The target is a DUF1064 domain-containing protein from Alcaligenes.

Target sequence: MDLTTPLHQEVPRAITRTPAHRYKELQVLQQRGQIRQLVQQPSWSLVPRFFSHLVPACRIRYIADFAYTDNSSGHRIVEAGRDTESLFQGIQRVLLTWVHGITVHRA

Starting binder sequence: LEDFRRYAAEIRARASSPEERLEGSIDAVRFAIDLLRREARTSPNRRELRRNARRLERFDRALRRALRRYRRAA

The two are predicted to dock like this:
Amino acid sequence: MDLTTPLHQEVPRAITRTPAHRYKELQVLQQRGQIRQLVQQPSWSLVPRFFSHLVPACRIRYIADFAYTDNSSGHRIVEAGRDTESLFQGIQRVLLTWVHGITVHRA
Amino acid sequence: LEDFRRYAAEIRARASSPEERLEGSIDAVRFAIDLLRREARTSPNRRELRRNARRLERFDRALRRALRRYRRAA
Repeated sequence: MDLTTPLHQEVPRAITRTPAHRYKELQVLQQRGQIRQLVQQPSWSLVPRFFSHLVPACRIRYIADFAYTDNSSGHRIVEAGRDTESLFQGIQRVLLTWVHGITVHRA
Repeated sequence: LEDFRRYAAEIRARASSPEERLEGSIDAVRFAIDLLRREARTSPNRRELRRNARRLERFDRALRRALRRYRRAA
């Protein structure tokens, strides 16, 4: 039936975990009642909360791929499944934990 | 990056007051600036790394201004 052989395309390891594919997986989990409050591309300011009125509009933010609540544990999960996270993105992720106490789950 | 994560966790464990948290944020940002600049010396991505270091330098200045204002109000 299918005679086409797409052998010339390299398979980058990062492509097996695309955000689009992950979103579909999470939507299924939400429909099944395993998670709730699924959000795409959530973002946070990296300004400490108590000082946001003293720091002019700052453009240093962290953006993850997804956030959702796991119904079995009640915990809020933040995901960023990137095999090729840049050094700067890693710094932003560490600052997120510092400022907000959030640990990002890496796929 | 692992050195940065460990450093940030260490100062976070000590910071309890709003002032201490802001001071810790400044320290963490300064560590990150140094990390980016060191990495830029040997990376093919040096231009991007230096640009991001400049973004963090602006952030550091904003946090330091906020700290000064906070101290004057206290």

All structures and binding effects here are computed rather than measured, so they may be mistaken.

We begin with the binder mutant Phe59His/Ala66Gly, and the predicted result is parity with the starting design, which remains the incumbent. In the binder's third helix, Phe59 lies against the target's Leu46, Val47, Cys58 and Ile60. Histidine keeps Ile60 and adds a hydrogen bond to the Leu46 backbone, while Gly66 only grazes the target's Leu54, where alanine packed. The new bond may offset the lost packing.

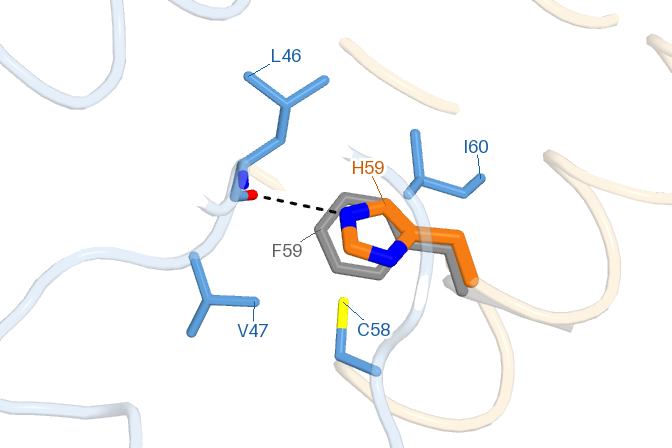
Phe59His, with the old side chain gray, the new one orange, and target Leu46, Val47, Cys58 and Ile60 blue. Each close-up shows one of several predicted models, with close polar atoms joined by dashes; the text goes by what most predictions agree on, which may be fewer bonds.

Arg12Gln/Pro18Tyr/Arg21Val/Phe59Tyr is predicted to reduce affinity sharply. In the incumbent, Arg12 hydrogen-bonds to the backbone of the target's Thr97 and Trp98, and Pro18 rests on its Phe51. The mutant cannot be placed on the target with confidence, so we have no new contacts to read and no single substitution to blame.

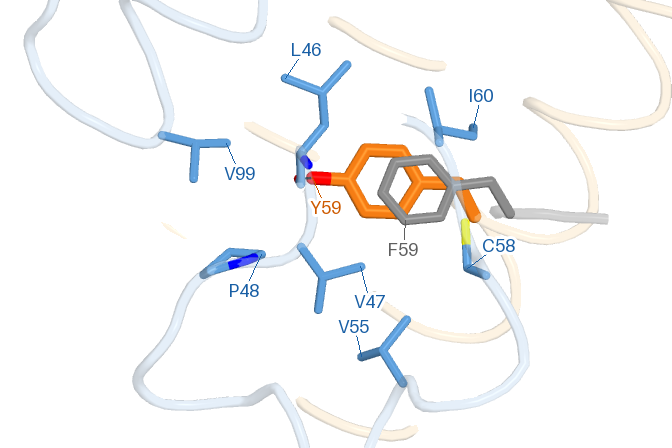
Phe59Tyr, with target Leu46, Val47, Pro48, Val55, Cys58, Ile60 and Val99.

Compared with the incumbent, the binder carrying Ala8Lys/Leu22Lys shows a large loss of predicted affinity. Ala8, in the first helix, sits just off the target's Val94 and Trp98, and Leu22, in the second, packs against its Phe51. Again no reliable complex emerges. Long, charged side chains are plausibly a poor match for these nonpolar surroundings.

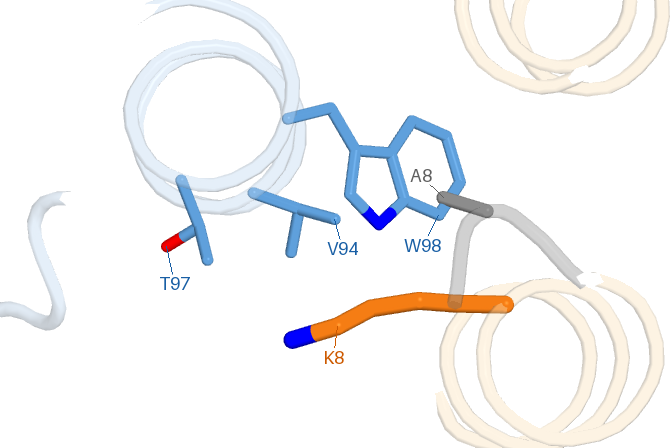
Ala8Lys, with target Val94, Thr97 and Trp98.

The computed outcome for Ser25Leu/Ala62Ser is a gain. Ser25, in the second helix, hydrogen-bonds to the target's Trp98. Leucine gives up that bond but packs against Trp98 and reaches the target's Pro48 and Val99 as well. Position 62 only brushes the target before and after. Filling a hydrophobic site is the likelier explanation, although the substitutions are not tested separately. Both carry forward in the new incumbent.

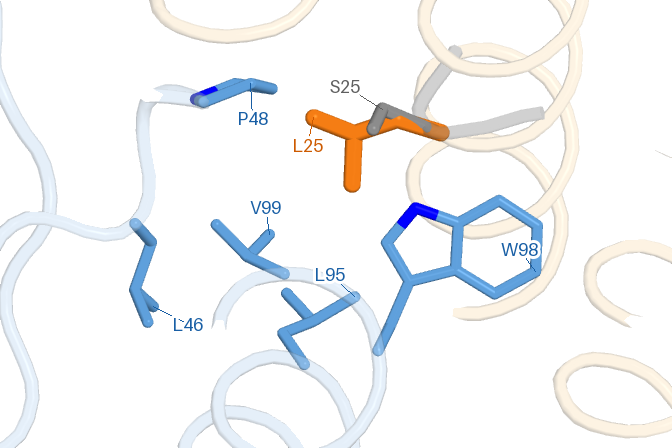
Ser25Leu, with target Leu46, Pro48, Leu95, Trp98 and Val99.

There is reason to expect that Arg21Ser/Leu25Val/Leu36Ile/Glu39Gln weakens binding. The shorter Val25 no longer reaches the target's Val99. Ile36 keeps the target's Ile91 but loses its Leu87 and Phe88, while positions 21 and 39 change little. Valine and isoleucine are hydrophobic too, but they branch close to the backbone, and leucine's shape seems to fit better.

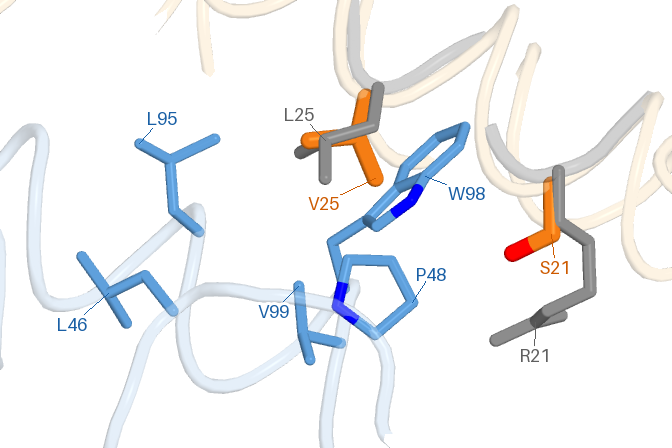
Leu25Val and Arg21Ser, with target Leu46, Pro48, Leu95, Trp98 and Val99.

After Arg5Ala/Arg55Ile, the binder is predicted to bind much as before, and the incumbent stays. Ala5 still meets the target's Val94, and Ile55 still meets its Phe88. Both arginines were making packing contacts that a nonpolar residue can also supply, so their charges appear dispensable.

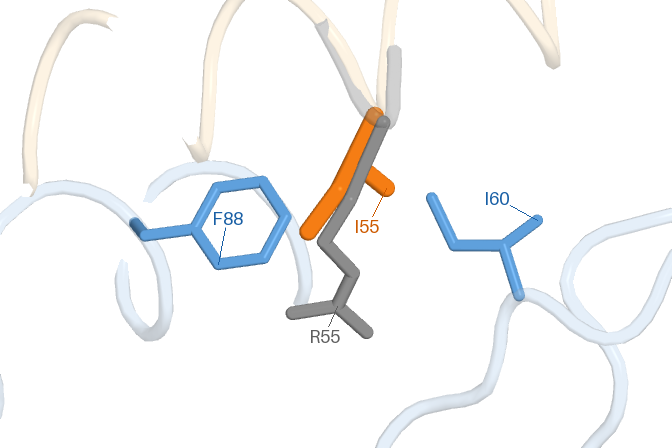
Arg55Ile, with target Ile60 and Phe88.

For Leu35Val/Glu39Met, the modelled result is a loss relative to the incumbent. Leu35, in the second helix, covers the target's Leu87 and Ile91, whereas valine makes no lasting contact. Methionine at 39 simply takes over glutamate's contact with Leu87. That suggests position 35 needs the extra reach.

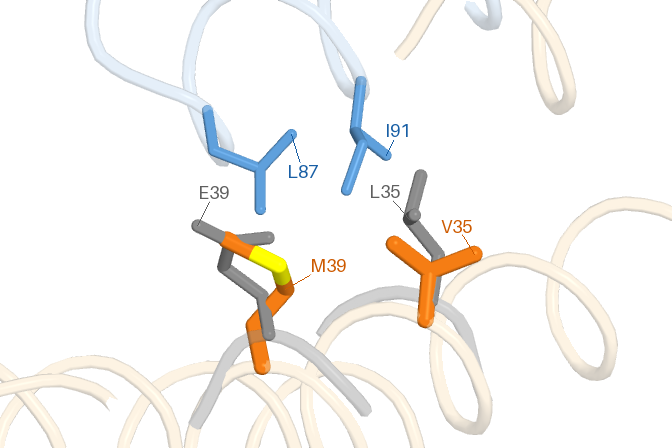
Leu35Val and Glu39Met, with target Leu87 and Ile91.

Phe4Val/Ala8Val/Arg21Thr/Phe59Pro is a strongly affinity-reducing change in the prediction, and it yields no trustworthy binding arrangement. It removes the ring of Phe4 from the target's Ile91, Val94 and Leu95, and that of Phe59 from its Leu46, Val47 and Ile60. Proline also lacks the backbone hydrogen that a helix needs, so the binder's own fold may suffer.

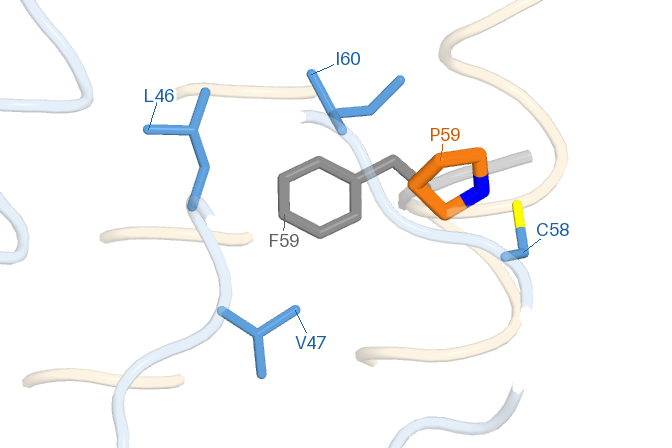
Phe59Pro, with the mutant overlaid on the earlier design's pose, beside target Leu46, Val47, Cys58 and Ile60.

Against the incumbent, Phe4Met/Leu22Ser/Arg55Leu/Phe59Met shows a steep drop in computed affinity. Leu55 slips back from the target's Phe88, and Met59 trades the target's Val47 for Cys58. Met4 and Ser22 keep their predecessors' partners, so the contacts hardly explain a drop this large. Flexible methionines and a small serine may touch the same residues while covering them less well.

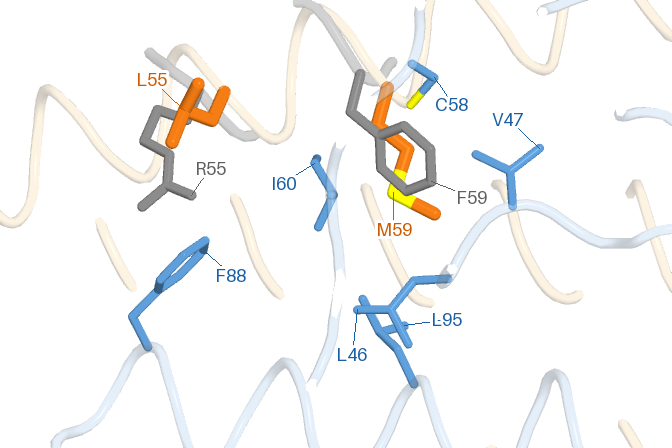
Phe59Met and Arg55Leu, with target Leu46, Val47, Cys58, Ile60, Phe88 and Leu95.

With the incumbent as our comparison, the predicted outcome for Leu35Glu/Asn52Val is a loss. Val52, in the third helix, adds the target's Leu87 to the existing Phe88 contact. Glu35, however, falls away from the target's Leu87 and Ile91, and the binder's Ala32 loses Ile91 too. As with valine at 35, the missing leucine packing is a plausible cause.

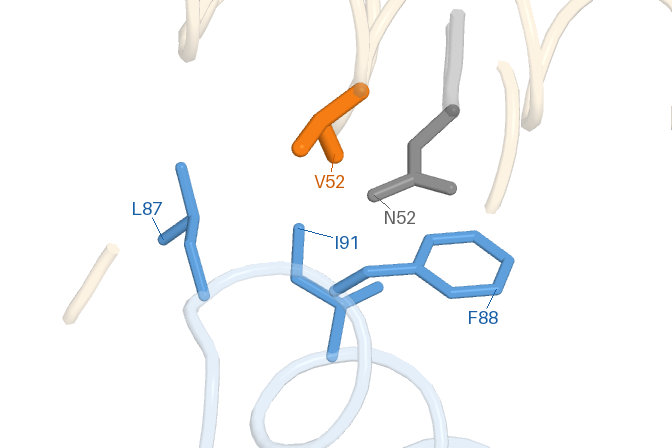
Asn52Val, with target Leu87, Phe88 and Ile91.

We can expect Ile11Val/Pro18Gln/Asn52Ile/Ala66Gly to make binding weaker. Val11 withdraws from the target's Trp98, and Gly66 from its Leu54. Pro18 packs against the target's Phe50 and Phe51, but glutamine keeps only Phe50, while position 52 stays on the target's Phe88. Several small losses of nonpolar contact may be adding up.

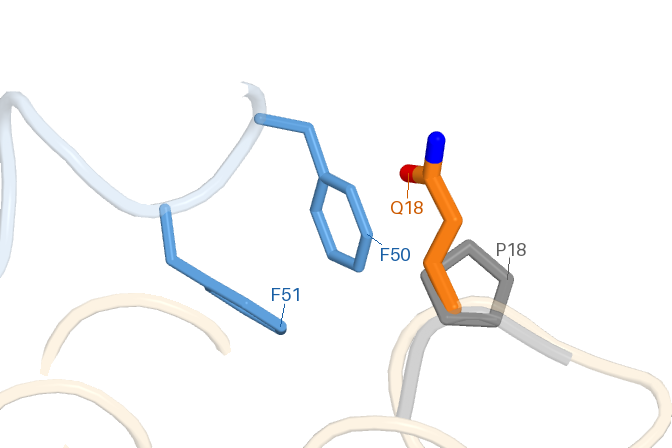
Pro18Gln, with target Phe50 and Phe51.

After Ile11Val/Leu36Ala/Arg69Lys/Tyr70Trp, the modelled binder likely binds more loosely. Val11 holds on to the target's Trp98 this time, Lys69 keeps its Leu54, and Trp70 keeps its Phe50 and Phe51. The conspicuous difference is at 36, where leucine spans the target's Leu87, Phe88 and Ile91 and alanine has no stable contact, making it the leading suspect.

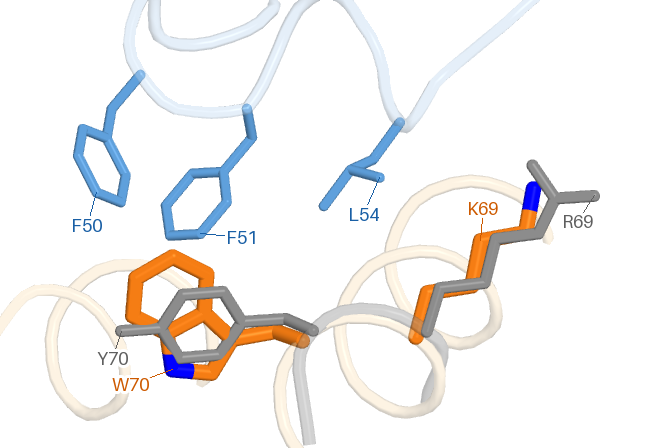
Tyr70Trp and Arg69Lys, with target Phe50, Phe51 and Leu54.

For Arg5Ala/Ala15Val/Ala28Val/Arg55Ile, the predicted result is a gain over the incumbent. Ala5 and Ile55 retain the target's Val94 and Phe88, and we have seen that this pair alone changes little. That points to the valines, one in the loop after the first helix and one in the second helix. Both pack against the target's Trp98, which the alanines did not, although we cannot divide the credit between them. All four substitutions enter the new incumbent.

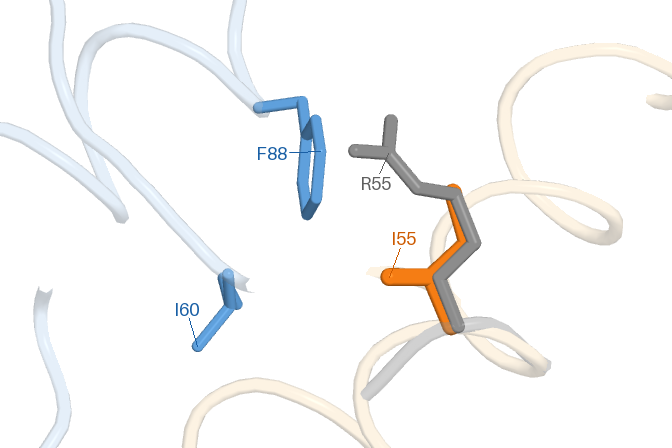
Arg55Ile, with target Ile60 and Phe88.

Gly24Lys/Leu25Arg is predicted to be a severely affinity-reducing change. Lys24 gains packing against the target's Trp98, but Arg25 loses its Val99, and the backbone hydrogen bond from the binder's Ala8 to Trp98 disappears. Crowding two positive charges into this hydrophobic site probably costs more than the added contact returns.

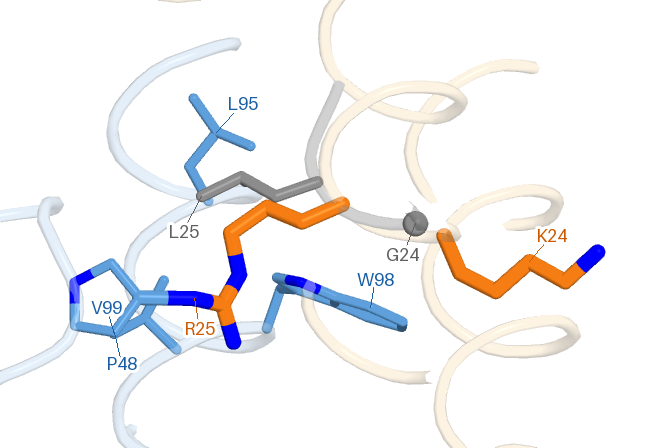
Leu25Arg and Gly24Lys, with target Pro48, Leu95, Trp98 and Val99.

Next to the incumbent, the binder carrying Arg12Lys/Asn52Ile shows a loss of computed affinity. Lysine preserves the packing and the hydrogen bond to the backbone of the target's Trp98, and isoleucine stays on its Phe88, so the local contacts offer no explanation. Elsewhere the interface shifts, with the binder's Leu1 and Leu35 both leaving the target's Leu87.

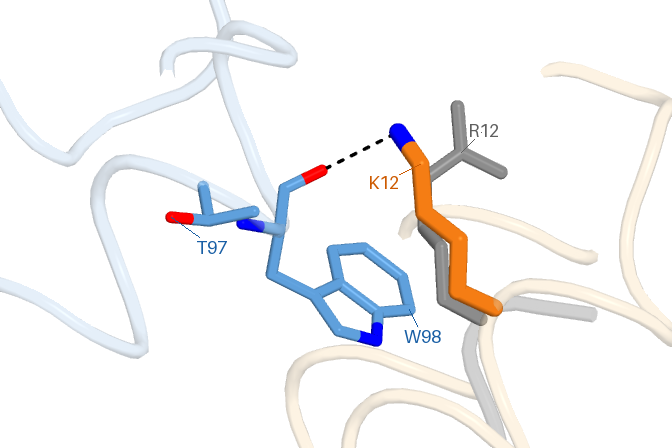
Arg12Lys, with target Thr97 and Trp98.

The predicted outcome for Leu1Ala/Leu25Ala/Ile55Leu/Ala66Asp is a heavy loss. Ala1 gives up leucine's packing against the target's Leu87, Gly90 and Ile91, and Ala25 loses its Pro48 and Val99. Leu55 adds the target's Ile60, while Asp66 sets a charge against its Leu54. The two shortened leucines probably leave gaps, and the aspartate may compound the damage.

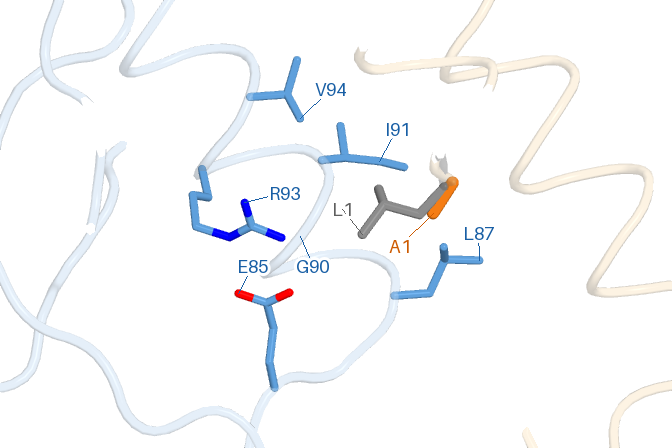
Leu1Ala, with target Glu85, Leu87, Gly90, Ile91, Arg93 and Val94.

There is reason to expect that Phe4Tyr/Arg12His/Phe59Tyr/Leu63Lys makes binding much weaker. Tyr4 and His12 keep the previous contacts, and Tyr59 gains a hydrogen bond to the backbone of the target's Leu46. Lys63, however, brings a charge against the target's Val47, and the binder's Leu25 and Leu35 lose the target's Val99 and Leu87, respectively. Burying polar groups may outweigh the new bond, though no substitution is isolated.

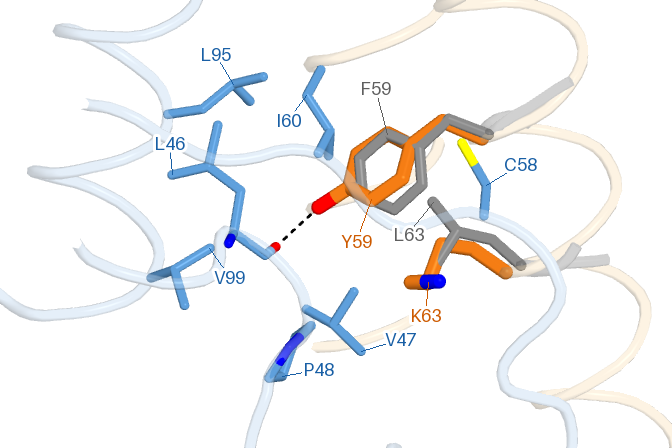
Phe59Tyr and Leu63Lys, with target Leu46, Val47, Pro48, Cys58, Ile60, Leu95 and Val99.

The best design overall therefore carries Arg5Ala/Ala15Val/Ser25Leu/Ala28Val/Arg55Ile/Ala62Ser. It is predicted to bind far better than the starting design, with a confidently modelled interface.

Final binder sequence: LEDFARYAAEIRARVSSPEERLEGLIDVVRFAIDLLRREARTSPNRRELRRNARILERFDRSLRRALRRYRRAA

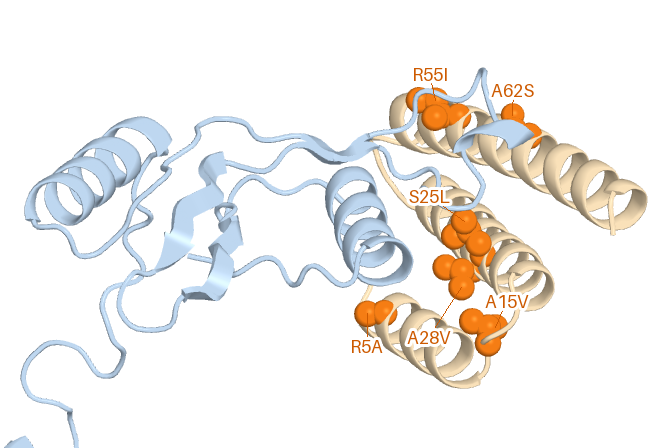
The whole final complex, with the target pale blue, the binder pale orange, and the side chains that differ from the start as orange spheres.

So what does this target want? The predictions favor well-fitted hydrophobic packing, especially around its Trp98. On the binder, that means a leucine at 25 that also reaches the target's Pro48 and Val99, and valines at 15 and 28, with Arg12 hydrogen-bonding to the Trp98 backbone.

Along the target helix bearing Leu87, Phe88, Ile91 and Val94, the predictions favor keeping the binder's Leu1, Phe4, Leu35 and Leu36, while positions 5 and 55 can do without arginine. On the target's Phe50 and Phe51, they favor retaining the binder's Pro18 and Leu22. Binder position 59, facing the target's Ile60, suits phenylalanine and appears to tolerate histidine.

The predictions argue against shortening the interface leucines or adding charges beside nonpolar target residues. Replacing the binder's Asn52 with valine or isoleucine also accompanies a predicted loss each time. Since every mutant combines substitutions, these preferences for individual positions remain inferences.